Target, the META domain-containing protein from Leifsonia poae (the sequence may cover only one of its domains): MPQGSVPGQVAFAQVDSVSSMPTNGSTVGPGLLVRGRSFVIEGGCVGPSGGRFRLTTAEVSSAPRTLTEGELACGQAVRDQTSGVSDFSGPVQLAFISTDGIELGWLRVIQEPAG
Parent antibody Fv, heavy-chain variable domain (HC) and light-chain variable domain (LC): VH: QVQLQQSGADLVRPGASVKLSCTASGFDITDHDIHWVKQRPEQGLEWIGRIIVFHGTTKYAPKFQDKATLTADTSSNTAYLQLSSLTSEDTAVYYCGRDDAFDSWGQGTTLTVSS VL: DIVMTQSQKLMSTSVGDRVSITCKASQIISNYLAWYQQKPGQSPKPLIYLASNRFTGVPDRFTGSGSGTDFTLTINNVQSDDLADYFCLQDLSYPYTFGAGTKLELK

This is the structural model for those sequences.
């Protein structure tokens, strides 16, 4: 489990299904995605199999739309789960949408610098 | 004004293919996803799939995996649903919708497959 | 596939009444639930997204509630213009699935 945010972080999600107080949470920001620029999704998990995640727009008072989805397999480091070019500029939210195979897991989205 | 304008009613023979269109006005489809839904009185609404237009990537419901093909033409701001190997089971009204939340719906296209 | 069940197929009501339409998911979908209104011969109209947020232009008398598996669309002070079919959609997991709908009619 990482501690604190990293440079370029635009979203973070974590799940803990084995503690006495299970959690499945996400943090928007602190950064923003930029349309036409690459981003990376990275993370990992411990558990019997894995789960699924979704990255959505997180604009205030707007219905979200899906920017990408992927799978997280436990026991392996996850480095880049998407095609890496954003179709959206703004705040985004990362969420675990299937956690049955995850005991402990995390993901974050990192906006790449201009090339 | 956000609007989705669909192609008109179509009558086709079994075994043929058809391509239904959904033209957007008031927004650029490369900033959104386009979803497609089939509606029949006895079976209700069924989600066919969606295209993330910026990337050209698609997801289909399993029962439509070998039936439907989703494409888009960004220069005409138009999304397409192609249905192949038509049978009477394909007779329905087809809707396009914007993003996961379907915050805008086309007016629907009635397709009739006549034996 | 996640099955969305609307146990009430038809509801009779009067103008001014309060009506609650339910939708139950076959597995936990958190708040990934939307509601739509459809009148005969028309396309669906969006009402609620993420279980409880009204789309722009939707009157305050429409409210959504619930999370997990049990969801409710409440219409306060029913108007004659509210007579329609109402159905839910889950957008947590592919394939997205719809409820079969609840028809609201006047007594």
């Amino acid at each position: 489990m990482p501690q604190g945010s990293v440079p370029g972080q635009v979203a973070f999600a974590q799940v803990d299904s084995v503690s006495s107080m299970p959690t499945n949470g996400s943090t928007v920001g602190p950064g923003l995605l930029v349309r036409g620029r690459s981003f990376v999704i990275e993370g990992g998990c411990v558990g019997p199999s894995g789960g699924r995640f979704r990255l959505t727009t997180a604009e205030v008072s707007s219905a979200p739309r899906t920017l990408t989805e992927g799978e997280l397999a436990c026991g392996q480091a996850v480095r880049d789960q998407t095609s890496g070019v954003s179709d959206f500029s703004g705040p985004v939210q990362l969420a675990f949408i299937s956690t049955d195979g995850i005991e402990l897991g995390w993901l974050r989205v990192i906006q790449e610098p201009a090339g | 004004q956000v609007q989705l304008q669909q192609s008109g009613a179509d009558l086709v023979r079994p075994g043929a293919s058809v391509k239904l269109s959904c033209t957007a006005s008031g927004f650029d489809i490369t900033d959104h996803d386009i979803h497609w839904v089939k509606q029949r009185p006895e079976q209700g609404l069924e989600w066919i799939g969606r295209i993330i237009v910026f990337h050209g990537t698609t997801k289909y419901a399993p029962k439509f995996q070998d039936k439907a093909t989703l494409t888009a033409d960004t220069s005409s701001n138009t999304a397409y649903l192609q249905l192949s190997s038509l049978t009477s089971e394909d007779t329905a009204v087809y809707y396009c919708g914007r993003d996961d939340a379907f915050d805008s719906w086309g007016q629907g296209t009635t397709l009739t497959v006549s034996s | 596939d996640i099955v969305m069940t609307q146990s009430q197929k038809l509801m009779s009501t009067s103008v001014g009444d309060r009506v609650s339409i339910t939708c139950k998911a076959s597995q936990i979908i958190s708040n990934y639930l939307a509601w739509y209104q459809q009148k005969p011969g028309q396309s669906p109209k969006p009402l609620i997204y993420l279980a409880s947020n009204r789309f722009t232009g939707v009157p305050d008398r429409f409210t959504g509630s619930g999370s997990g598996t049990d969801f409710t669309l409440t219409i306060n002070n029913v108007q004659s213009d509210d007579l329609a079919d109402y159905f839910c959609l889950q957008d947590l997991s592919y394939p997205y699935t719809f409820g079969a709908g609840t028809k609201l009619e006047l007594k």

Residues are numbered sequentially along each chain as shown, so the numbers may differ from standard antibody schemes. The structures and the outcomes described here are all computed, and no experiment has yet tested any of them.

The antibody sits on a strongly charged face of the target. Arg52 and Arg54 lie on a strand, Arg35 and Arg65 in loops, and the acidic residues Glu69 and Asp87 are interspersed among them. Between the charges are small or nonpolar surfaces: Ser61, Ser62, Ala63, Pro64 and Thr66 in a loop, and Leu67, Val85, Phe96 and Ile97 on strands.

The parent sequence meets this face with several acidic side chains. In CDR-H1, HC Asp31 forms a salt bridge with target Arg35 and HC Asp33 forms one with Arg65, although Asp33 also lies near the like-charged Asp87. In CDR-H2, HC Phe54 rests against Arg35, Val85, Ser86 and Asp87. In CDR-H3, HC Asp99 lies against Arg65, and HC Asp100 hydrogen-bonds to Thr66. On the other chain, LC Tyr49 covers Ser62, Ala63 and Pro64, while CDR-L3 runs past Arg54, Glu69 and Ile97.

The first mutant carries LC Asp91Glu/Tyr94Ser, both in CDR-L3. Asp91 hydrogen-bonds to target Arg54 through its backbone, and Tyr94 lies against Glu69. Assuming the binder acquires both mutations, the complex with the target is predicted to be more stable, and this mutant becomes the parent sequence. Glu91 keeps the backbone hydrogen bond, whereas Ser94 has no lasting contact with the target. Elsewhere, HC Lys59 gains a salt bridge with Glu69, the residue Tyr94 used to cover. That pairing of opposite charges may account for the gain, but the two mutations cannot be separated here.

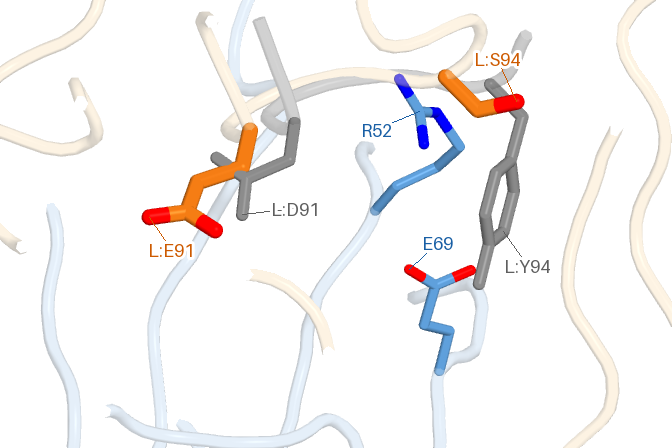
LC Asp91Glu/Tyr94Ser, with the old side chains in gray, the new ones in orange and target residues Arg52 and Glu69 in blue. The close-ups each come from a single predicted structure, whose polar contacts are dashed; the text counts only contacts that most of the models share.

The next mutant, LC Ser93Asp/Ser94Thr, stays in CDR-L3. Ser93 makes only slight contact with target Arg52 and Arg54, and Ser94 makes none that lasts. Compared with the parent sequence, the pair is predicted to enhance affinity for the target, so it is carried forward. Asp93 now forms a salt bridge with Arg52, while Thr94 still has no steady partner. HC Asp100 also gains a salt bridge with Arg54, and the side chain of LC Tyr49 hydrogen-bonds to the backbone of Ser61. An acidic residue facing two arginines is a natural match, and this is the likeliest source of the improvement.

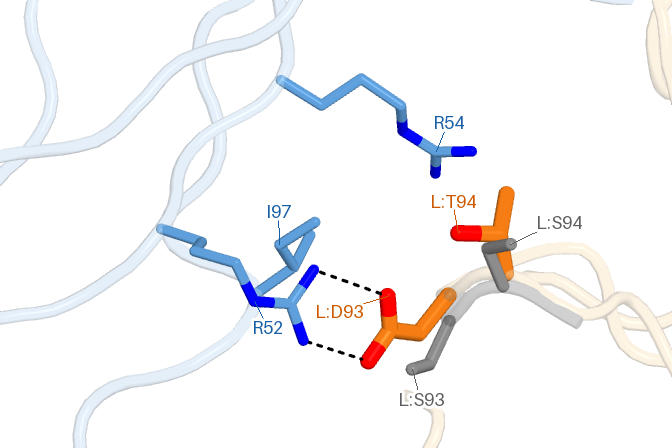
LC Ser93Asp/Ser94Thr beside target residues Arg52, Arg54 and Ile97.

Attention moves to CDR-H2 with HC Ile52Phe/Phe54Trp. Ile52 lightly touches target Thr66, Leu67 and Asp87, and Phe54 rests against Arg35 and Asp87. If this mutant is tested, it should come out far behind the parent sequence, which is therefore retained. The model cannot place the mutant on the target with confidence, so no new contacts can be read. Both replacements are larger than the originals, and the added bulk may not fit.

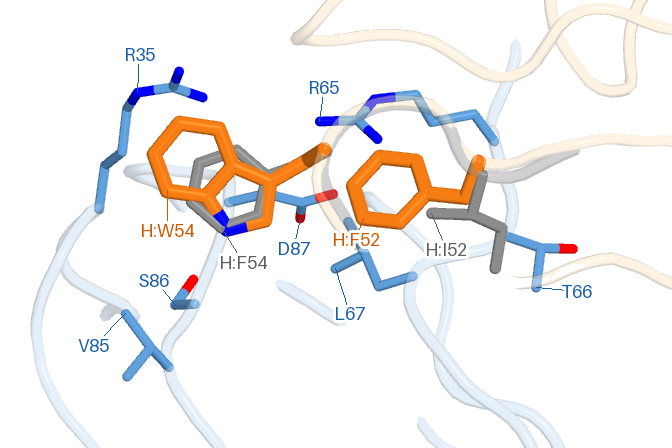
HC Ile52Phe/Phe54Trp laid onto the parent's pose, near target residues Arg35, Leu67, Val85 and Asp87.

The same two positions change again in HC Ile52Ser/Phe54Tyr, this time to a small polar residue and to an aromatic one with a hydroxyl group. The original contacts are those just described. On the target, this is a probable impairment, and a large one by the model's estimate; the parent sequence stands. Once more the predicted placement is too uncertain to show what the new side chains do. Both mutations add polarity where the parent has purely nonpolar side chains, which may be unfavorable, though the model does not show which of them matters more.

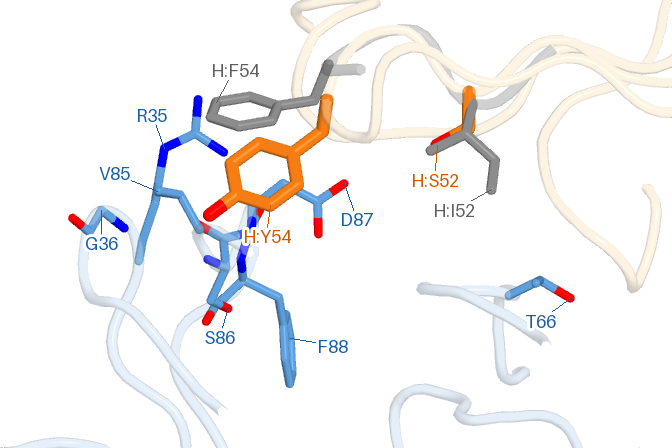
HC Ile52Ser/Phe54Tyr laid onto the parent's pose, near target residues Arg35, Thr66, Val85 and Asp87.

The next mutant pairs one mutation from each chain, HC Asp33Asn/LC Leu92Phe. Asp33 forms a salt bridge with target Arg65, lies against it, and uses its side chain to hydrogen-bond to the backbone of Thr66. Leu92 hydrogen-bonds to Arg54 through its own backbone and covers Ile97. Basically, this pair is predicted to push binding upward, and it becomes the parent sequence. Asn33 keeps only the hydrogen bond to Thr66, and Phe92 keeps both of leucine's contacts. HC Asp100 loses its salt bridge with Arg54, while HC Lys59 no longer lies close to the like-charged Arg52. The contacts do not clearly explain the gain; the larger, aromatic Phe92 may suit the nonpolar surface at Ile97, but neither mutation can be given the credit.

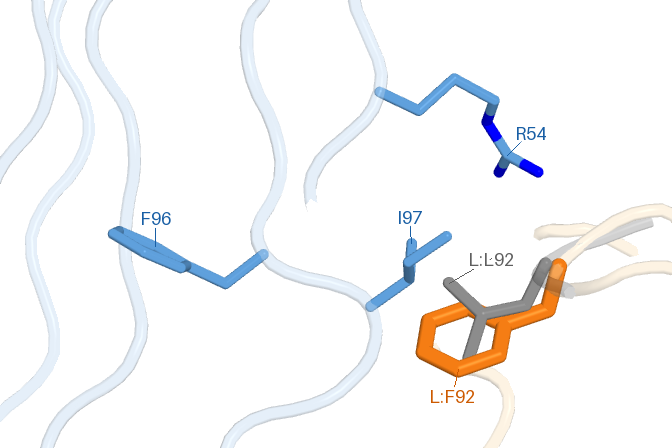
LC Leu92Phe, from the HC Asp33Asn/LC Leu92Phe mutant, beside target residues Arg54, Phe96 and Ile97.

HC Asp31Glu/Asp99Val alters two acidic residues that face arginines. Asp31 forms a salt bridge with target Arg35 and a backbone hydrogen bond to Arg65, and Asp99 lies against Arg65. Assuming the binder acquires both mutations, the complex is predicted to be far less stable, and the parent sequence is unchanged. Glu31 retains the backbone hydrogen bond but loses the salt bridge, while Val99 rests against Ala63 and Arg65. Glutamate has the same charge as aspartate but is longer, so length may matter at position 31; the loss of a negative charge at position 99 may contribute as well.

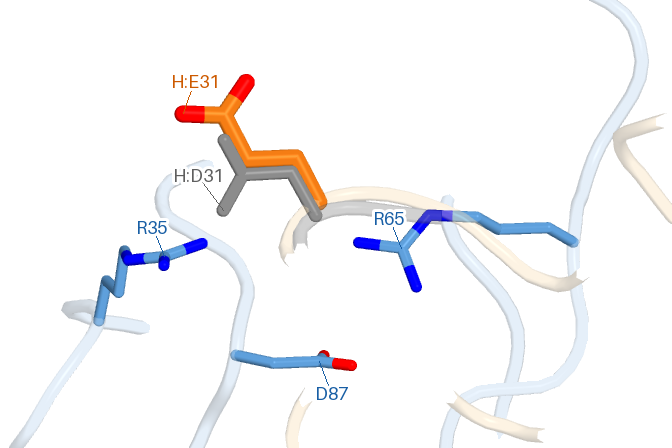
HC Asp31Glu, from the HC Asp31Glu/Asp99Val mutant, near target residues Arg35, Arg65 and Asp87.

In HC Asn33Gln/LC Tyr49Ile, Asn33 begins with its side-chain hydrogen bond to the backbone of target Thr66. Tyr49, a framework residue next to CDR-L2, hydrogen-bonds through its side chain to the backbones of Ser61 and Ser62 and covers Ser62 and Ala63. Compared with the parent sequence, the mutant is predicted to reduce affinity for the target, and it is not carried forward. Gln33 preserves the bond to Thr66, but Ile49 only grazes Ala63. HC Arg50 and HC Lys59 both lose their salt bridges with Glu69, and new contacts from HC Thr30, HC His55 and LC Tyr32 do not make up the difference. Isoleucine has no side-chain group that can hydrogen-bond, which probably explains part of the loss.

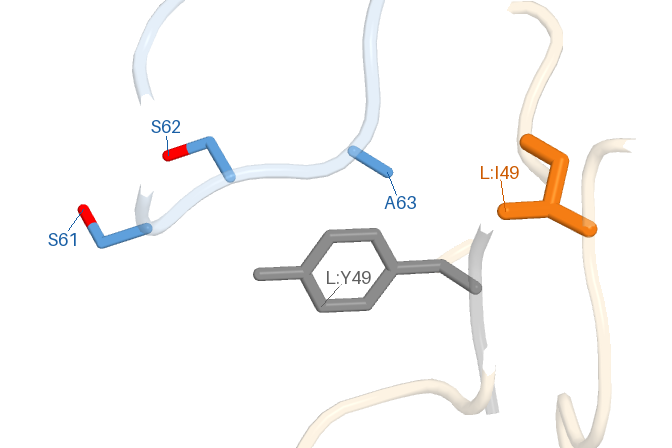
LC Tyr49Ile, from the HC Asn33Gln/LC Tyr49Ile mutant, beside target residues Ser61, Ser62 and Ala63.

HC Asn33Asp/Ile52Met restores the original aspartate at position 33 and places a longer, flexible side chain at 52. Before the change, Asn33 hydrogen-bonds to the backbone of target Thr66, and Ile52 lightly touches Thr66, Leu67 and Asp87. If tested, this mutant should come out behind the parent sequence, which remains in place. Asp33 regains its salt bridge with Arg65, Met52 rests against Leu67, and HC Thr30 and HC Asp99 gain contacts with Arg35 and Arg65. Yet Asp33 again lies near Asp87, and the salt bridges from HC Arg50 and HC Lys59 to Glu69 disappear. Repulsion between the two aspartates may offset the recovered salt bridge.

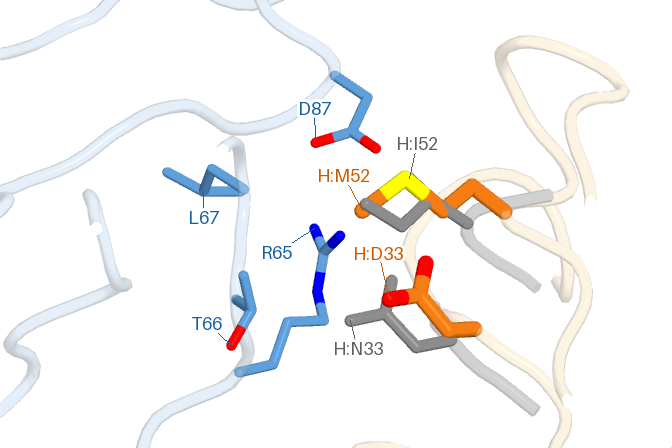
HC Asn33Asp/Ile52Met near target residues Arg65, Thr66, Leu67 and Asp87.

HC Ile52Val/Phe54Ile trims both CDR-H2 residues. Ile52 has the same light contacts as before, and Phe54 rests against target Arg35, Val85 and Asp87. On the target, this is a probable impairment, predicted to be large, and the parent sequence is kept. Val52 still touches Thr66 and Leu67 lightly, but Ile54 reaches only Asp87. The loss of the aromatic ring, and with it the contacts to Arg35 and Val85, is a plausible cause.

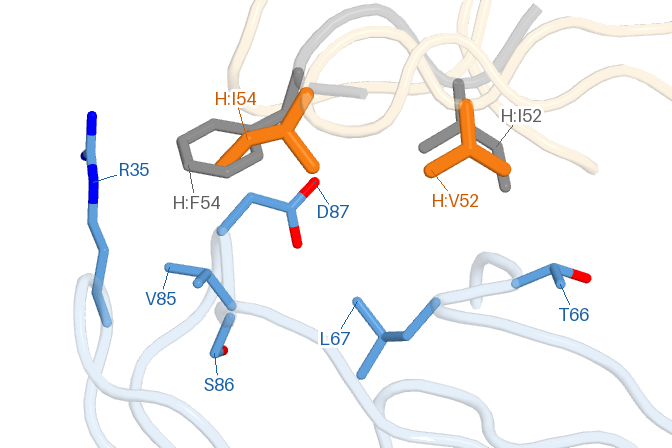
HC Ile52Val/Phe54Ile near target residues Arg35, Leu67, Val85 and Asp87.

HC Ile52Val appears again, now joined by LC Glu91Leu. Ile52 makes its usual light contacts, and Glu91 hydrogen-bonds to target Arg54 through its backbone. Basically, the pair is predicted to push binding nowhere, and the parent sequence is retained. Val52 touches the same three residues as isoleucine did. Leu91 only brushes Arg54, while HC Asn33 gains a hydrogen bond to Arg65. Because Ile52Val is tolerated here, the large loss in the previous mutant probably comes mainly from Phe54Ile.

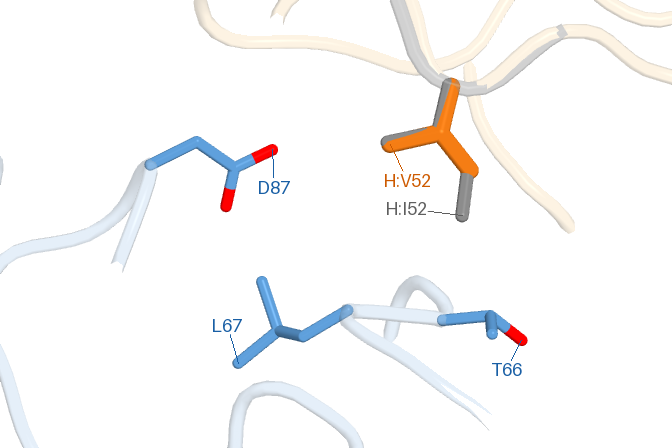
HC Ile52Val, from the HC Ile52Val/LC Glu91Leu mutant, near target residues Thr66, Leu67 and Asp87.

HC His32Asp/Asn33Lys changes two neighbors in CDR-H1. His32 has slight contact with target Arg65, and Asn33 hydrogen-bonds to the backbone of Thr66. Assuming the binder acquires both, the complex is predicted to be far less stable, so the parent sequence stands. No dependable placement emerges from the model, and the new contacts remain unknown. Lysine brings a positive charge close to Arg65, and repulsion between them is a reasonable suspect.

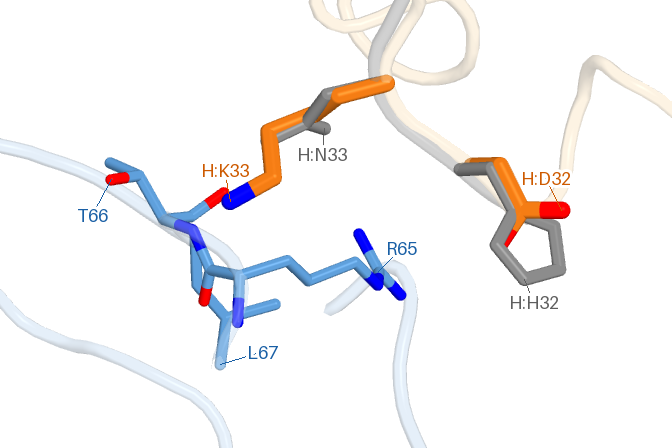
HC His32Asp/Asn33Lys laid onto the parent's pose, near target residues Arg65, Thr66 and Leu67.

HC His32Asn/LC Glu91Asp makes two modest substitutions. His32 again has only slight contact with target Arg65, and Glu91 holds Arg54 through its backbone. Compared with the parent sequence, the mutant is predicted to preserve affinity for the target, and it does not replace the parent. Asn32 touches Arg65 as lightly as histidine did, and Asp91 makes the same backbone hydrogen bond. With the contacts unchanged, a level result is unsurprising.

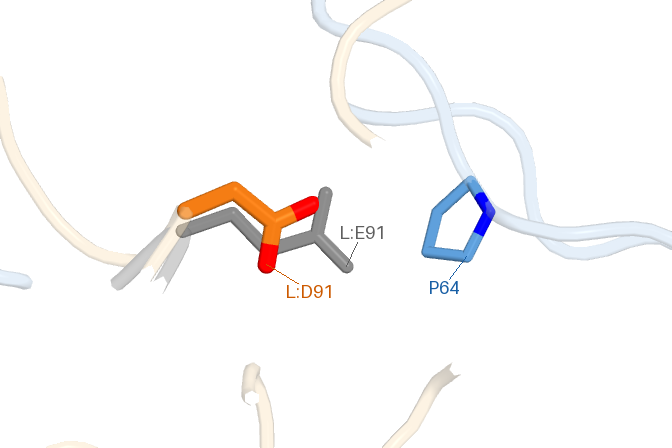
LC Glu91Asp, from the HC His32Asn/LC Glu91Asp mutant, with target residue Pro64.

HC Asp31Gln/Lys59Asn replaces two charged residues with neutral ones. Asp31 forms a salt bridge with target Arg35 and a backbone hydrogen bond to Arg65, and Lys59 forms a salt bridge with Glu69. If tested, this mutant should come out far behind the parent sequence, which is unchanged. The predicted complex is too uncertain for its contacts to be read. Neither amide can form a salt bridge, so the loss of charge at both sites is the likely problem.

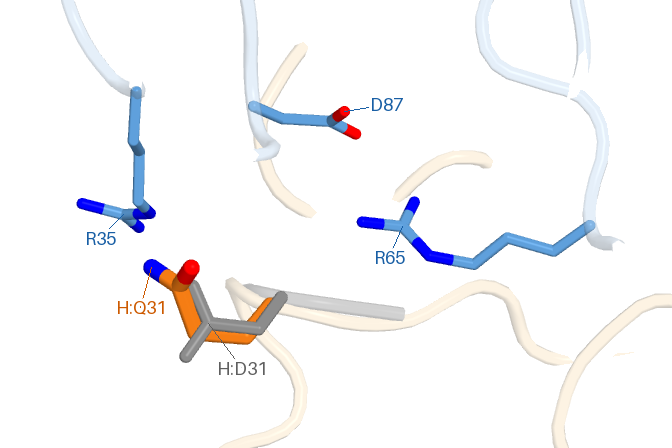
HC Asp31Gln, from the HC Asp31Gln/Lys59Asn mutant, laid onto the parent's pose near target residues Arg35, Arg65 and Asp87.

LC Phe55Val/Tyr96Leu removes two aromatic side chains. Phe55, in CDR-L2, lightly touches target Ala63, and Tyr96, in CDR-L3, hydrogen-bonds to Thr66. On the target, this is a probable impairment, again predicted to be large, and the parent sequence remains. Neither Val55 nor Leu96 makes a lasting contact, the antibody shifts on the target, and LC Tyr49 loses its hydrogen bond to the backbone of Ser62. Leucine cannot replace tyrosine's hydrogen bond, which may be the more serious of the two changes.

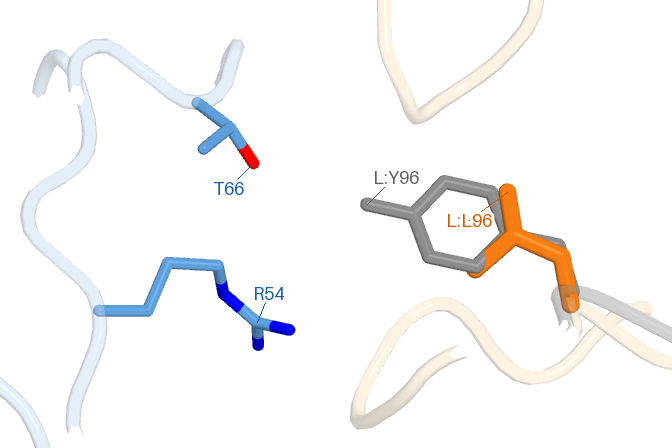
LC Tyr96Leu, from the LC Phe55Val/Tyr96Leu mutant, beside target residues Arg54 and Thr66.

HC Arg50Ala/Asp100Trp affects CDR-H2 and CDR-H3 together. Arg50 forms a salt bridge with target Glu69. Asp100 lies against Arg65 and Thr66 and hydrogen-bonds to Thr66, including its backbone. Basically, this pair is predicted to push binding sharply downward, and the parent sequence is kept. The model finds no reliable placement for the mutant. Alanine gives up one charge and tryptophan replaces another with bulk, so both original interactions are probably lost.

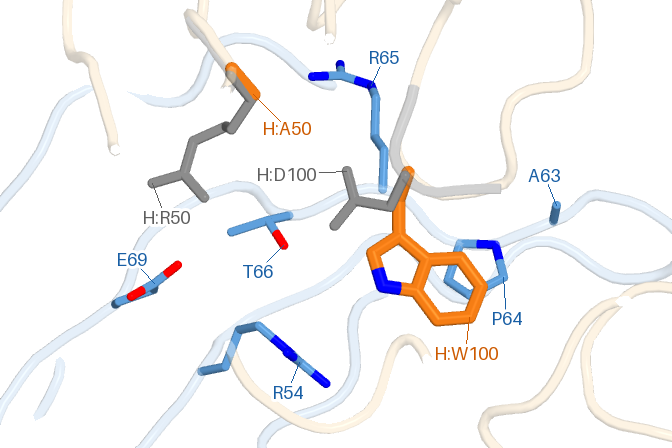
HC Arg50Ala/Asp100Trp laid onto the parent's pose, near target residues Arg54, Arg65, Thr66 and Glu69.

HC Lys59Arg/Asp100Gly tests a conservative change beside a drastic one. Lys59 forms a salt bridge with target Glu69, and Asp100 has the Arg65 and Thr66 contacts just described. Assuming the binder acquires both, the complex is predicted to be far less stable, and the parent sequence is not replaced. Arg59 keeps the salt bridge but lies near the like-charged Arg52, while Gly100 makes only slight contact with Pro64. Glycine has no side chain with which to hold Thr66, so its mutation is the likelier cause, though the pair does not prove it.

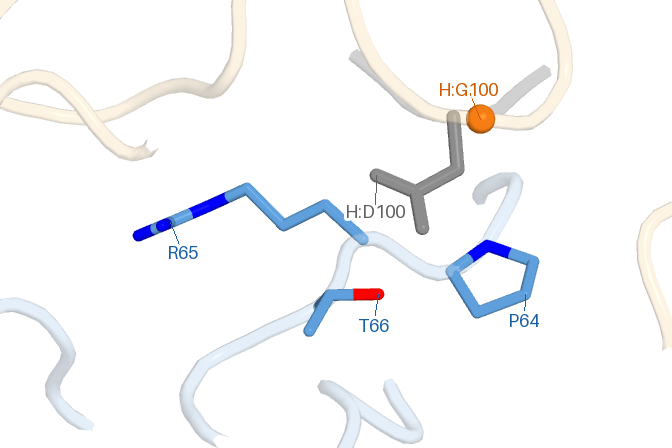
HC Asp100Gly, from the HC Lys59Arg/Asp100Gly mutant, near target residues Pro64, Arg65 and Thr66.

The best design overall is therefore the HC Asp33Asn/LC Leu92Phe mutant, which also carries the earlier LC mutations Asp91Glu, Ser93Asp and Tyr94Thr. It is predicted to be far better than the starting antibody.

Best design, HC and LC: VH: QVQLQQSGADLVRPGASVKLSCTASGFDITDHNIHWVKQRPEQGLEWIGRIIVFHGTTKYAPKFQDKATLTADTSSNTAYLQLSSLTSEDTAVYYCGRDDAFDSWGQGTTLTVSS VL: DIVMTQSQKLMSTSVGDRVSITCKASQIISNYLAWYQQKPGQSPKPLIYLASNRFTGVPDRFTGSGSGTDFTLTINNVQSDDLADYFCLQEFDTPYTFGAGTKLELK

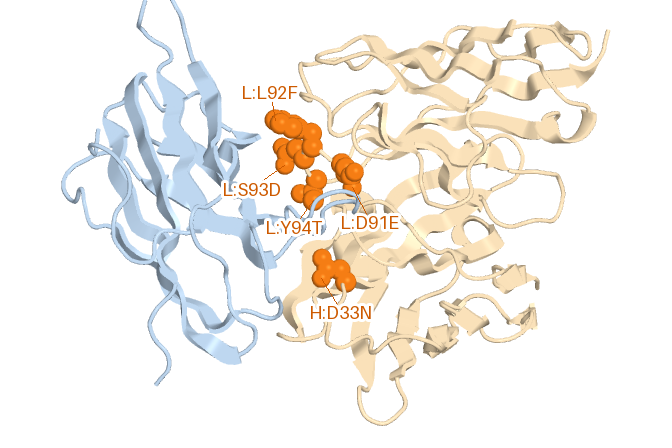
The whole complex, with the target in pale blue, the antibody in pale orange and the side chains that differ from the starting antibody as orange spheres.

Taken together, the predictions favor a binder that matches the target's charges one by one. Opposite Arg35, HC position 31 appears to need aspartate, since both the longer glutamate and the neutral glutamine occur in mutants with large predicted losses. Opposite Arg52, an acidic residue at LC 93 looks valuable. Around Glu69, basic residues at HC 50 and 59 are favored, although each was changed only alongside another residue. At HC 100, aspartate seems important for holding Thr66, and both tryptophan and glycine accompany large losses.

The nonpolar and polar contacts matter too. HC 54 favors phenylalanine over tryptophan, tyrosine or isoleucine. LC 49 and LC 96 favor tyrosine, whose side chain can both cover the surface and hydrogen-bond, and LC 92 accepts phenylalanine against Ile97. HC 33 seems best served by the small, neutral asparagine, with lysine a particular risk beside Arg65. HC 52 tolerates valine, and LC 91 tolerates aspartate, glutamate or leucine, so these positions offer more freedom. The main things to avoid are removing a charge that already has a partner, placing a positive charge near the arginines, and altering the aromatic residue at HC 54. Because most mutations were made in pairs, these lessons are best treated as hypotheses to test one position at a time.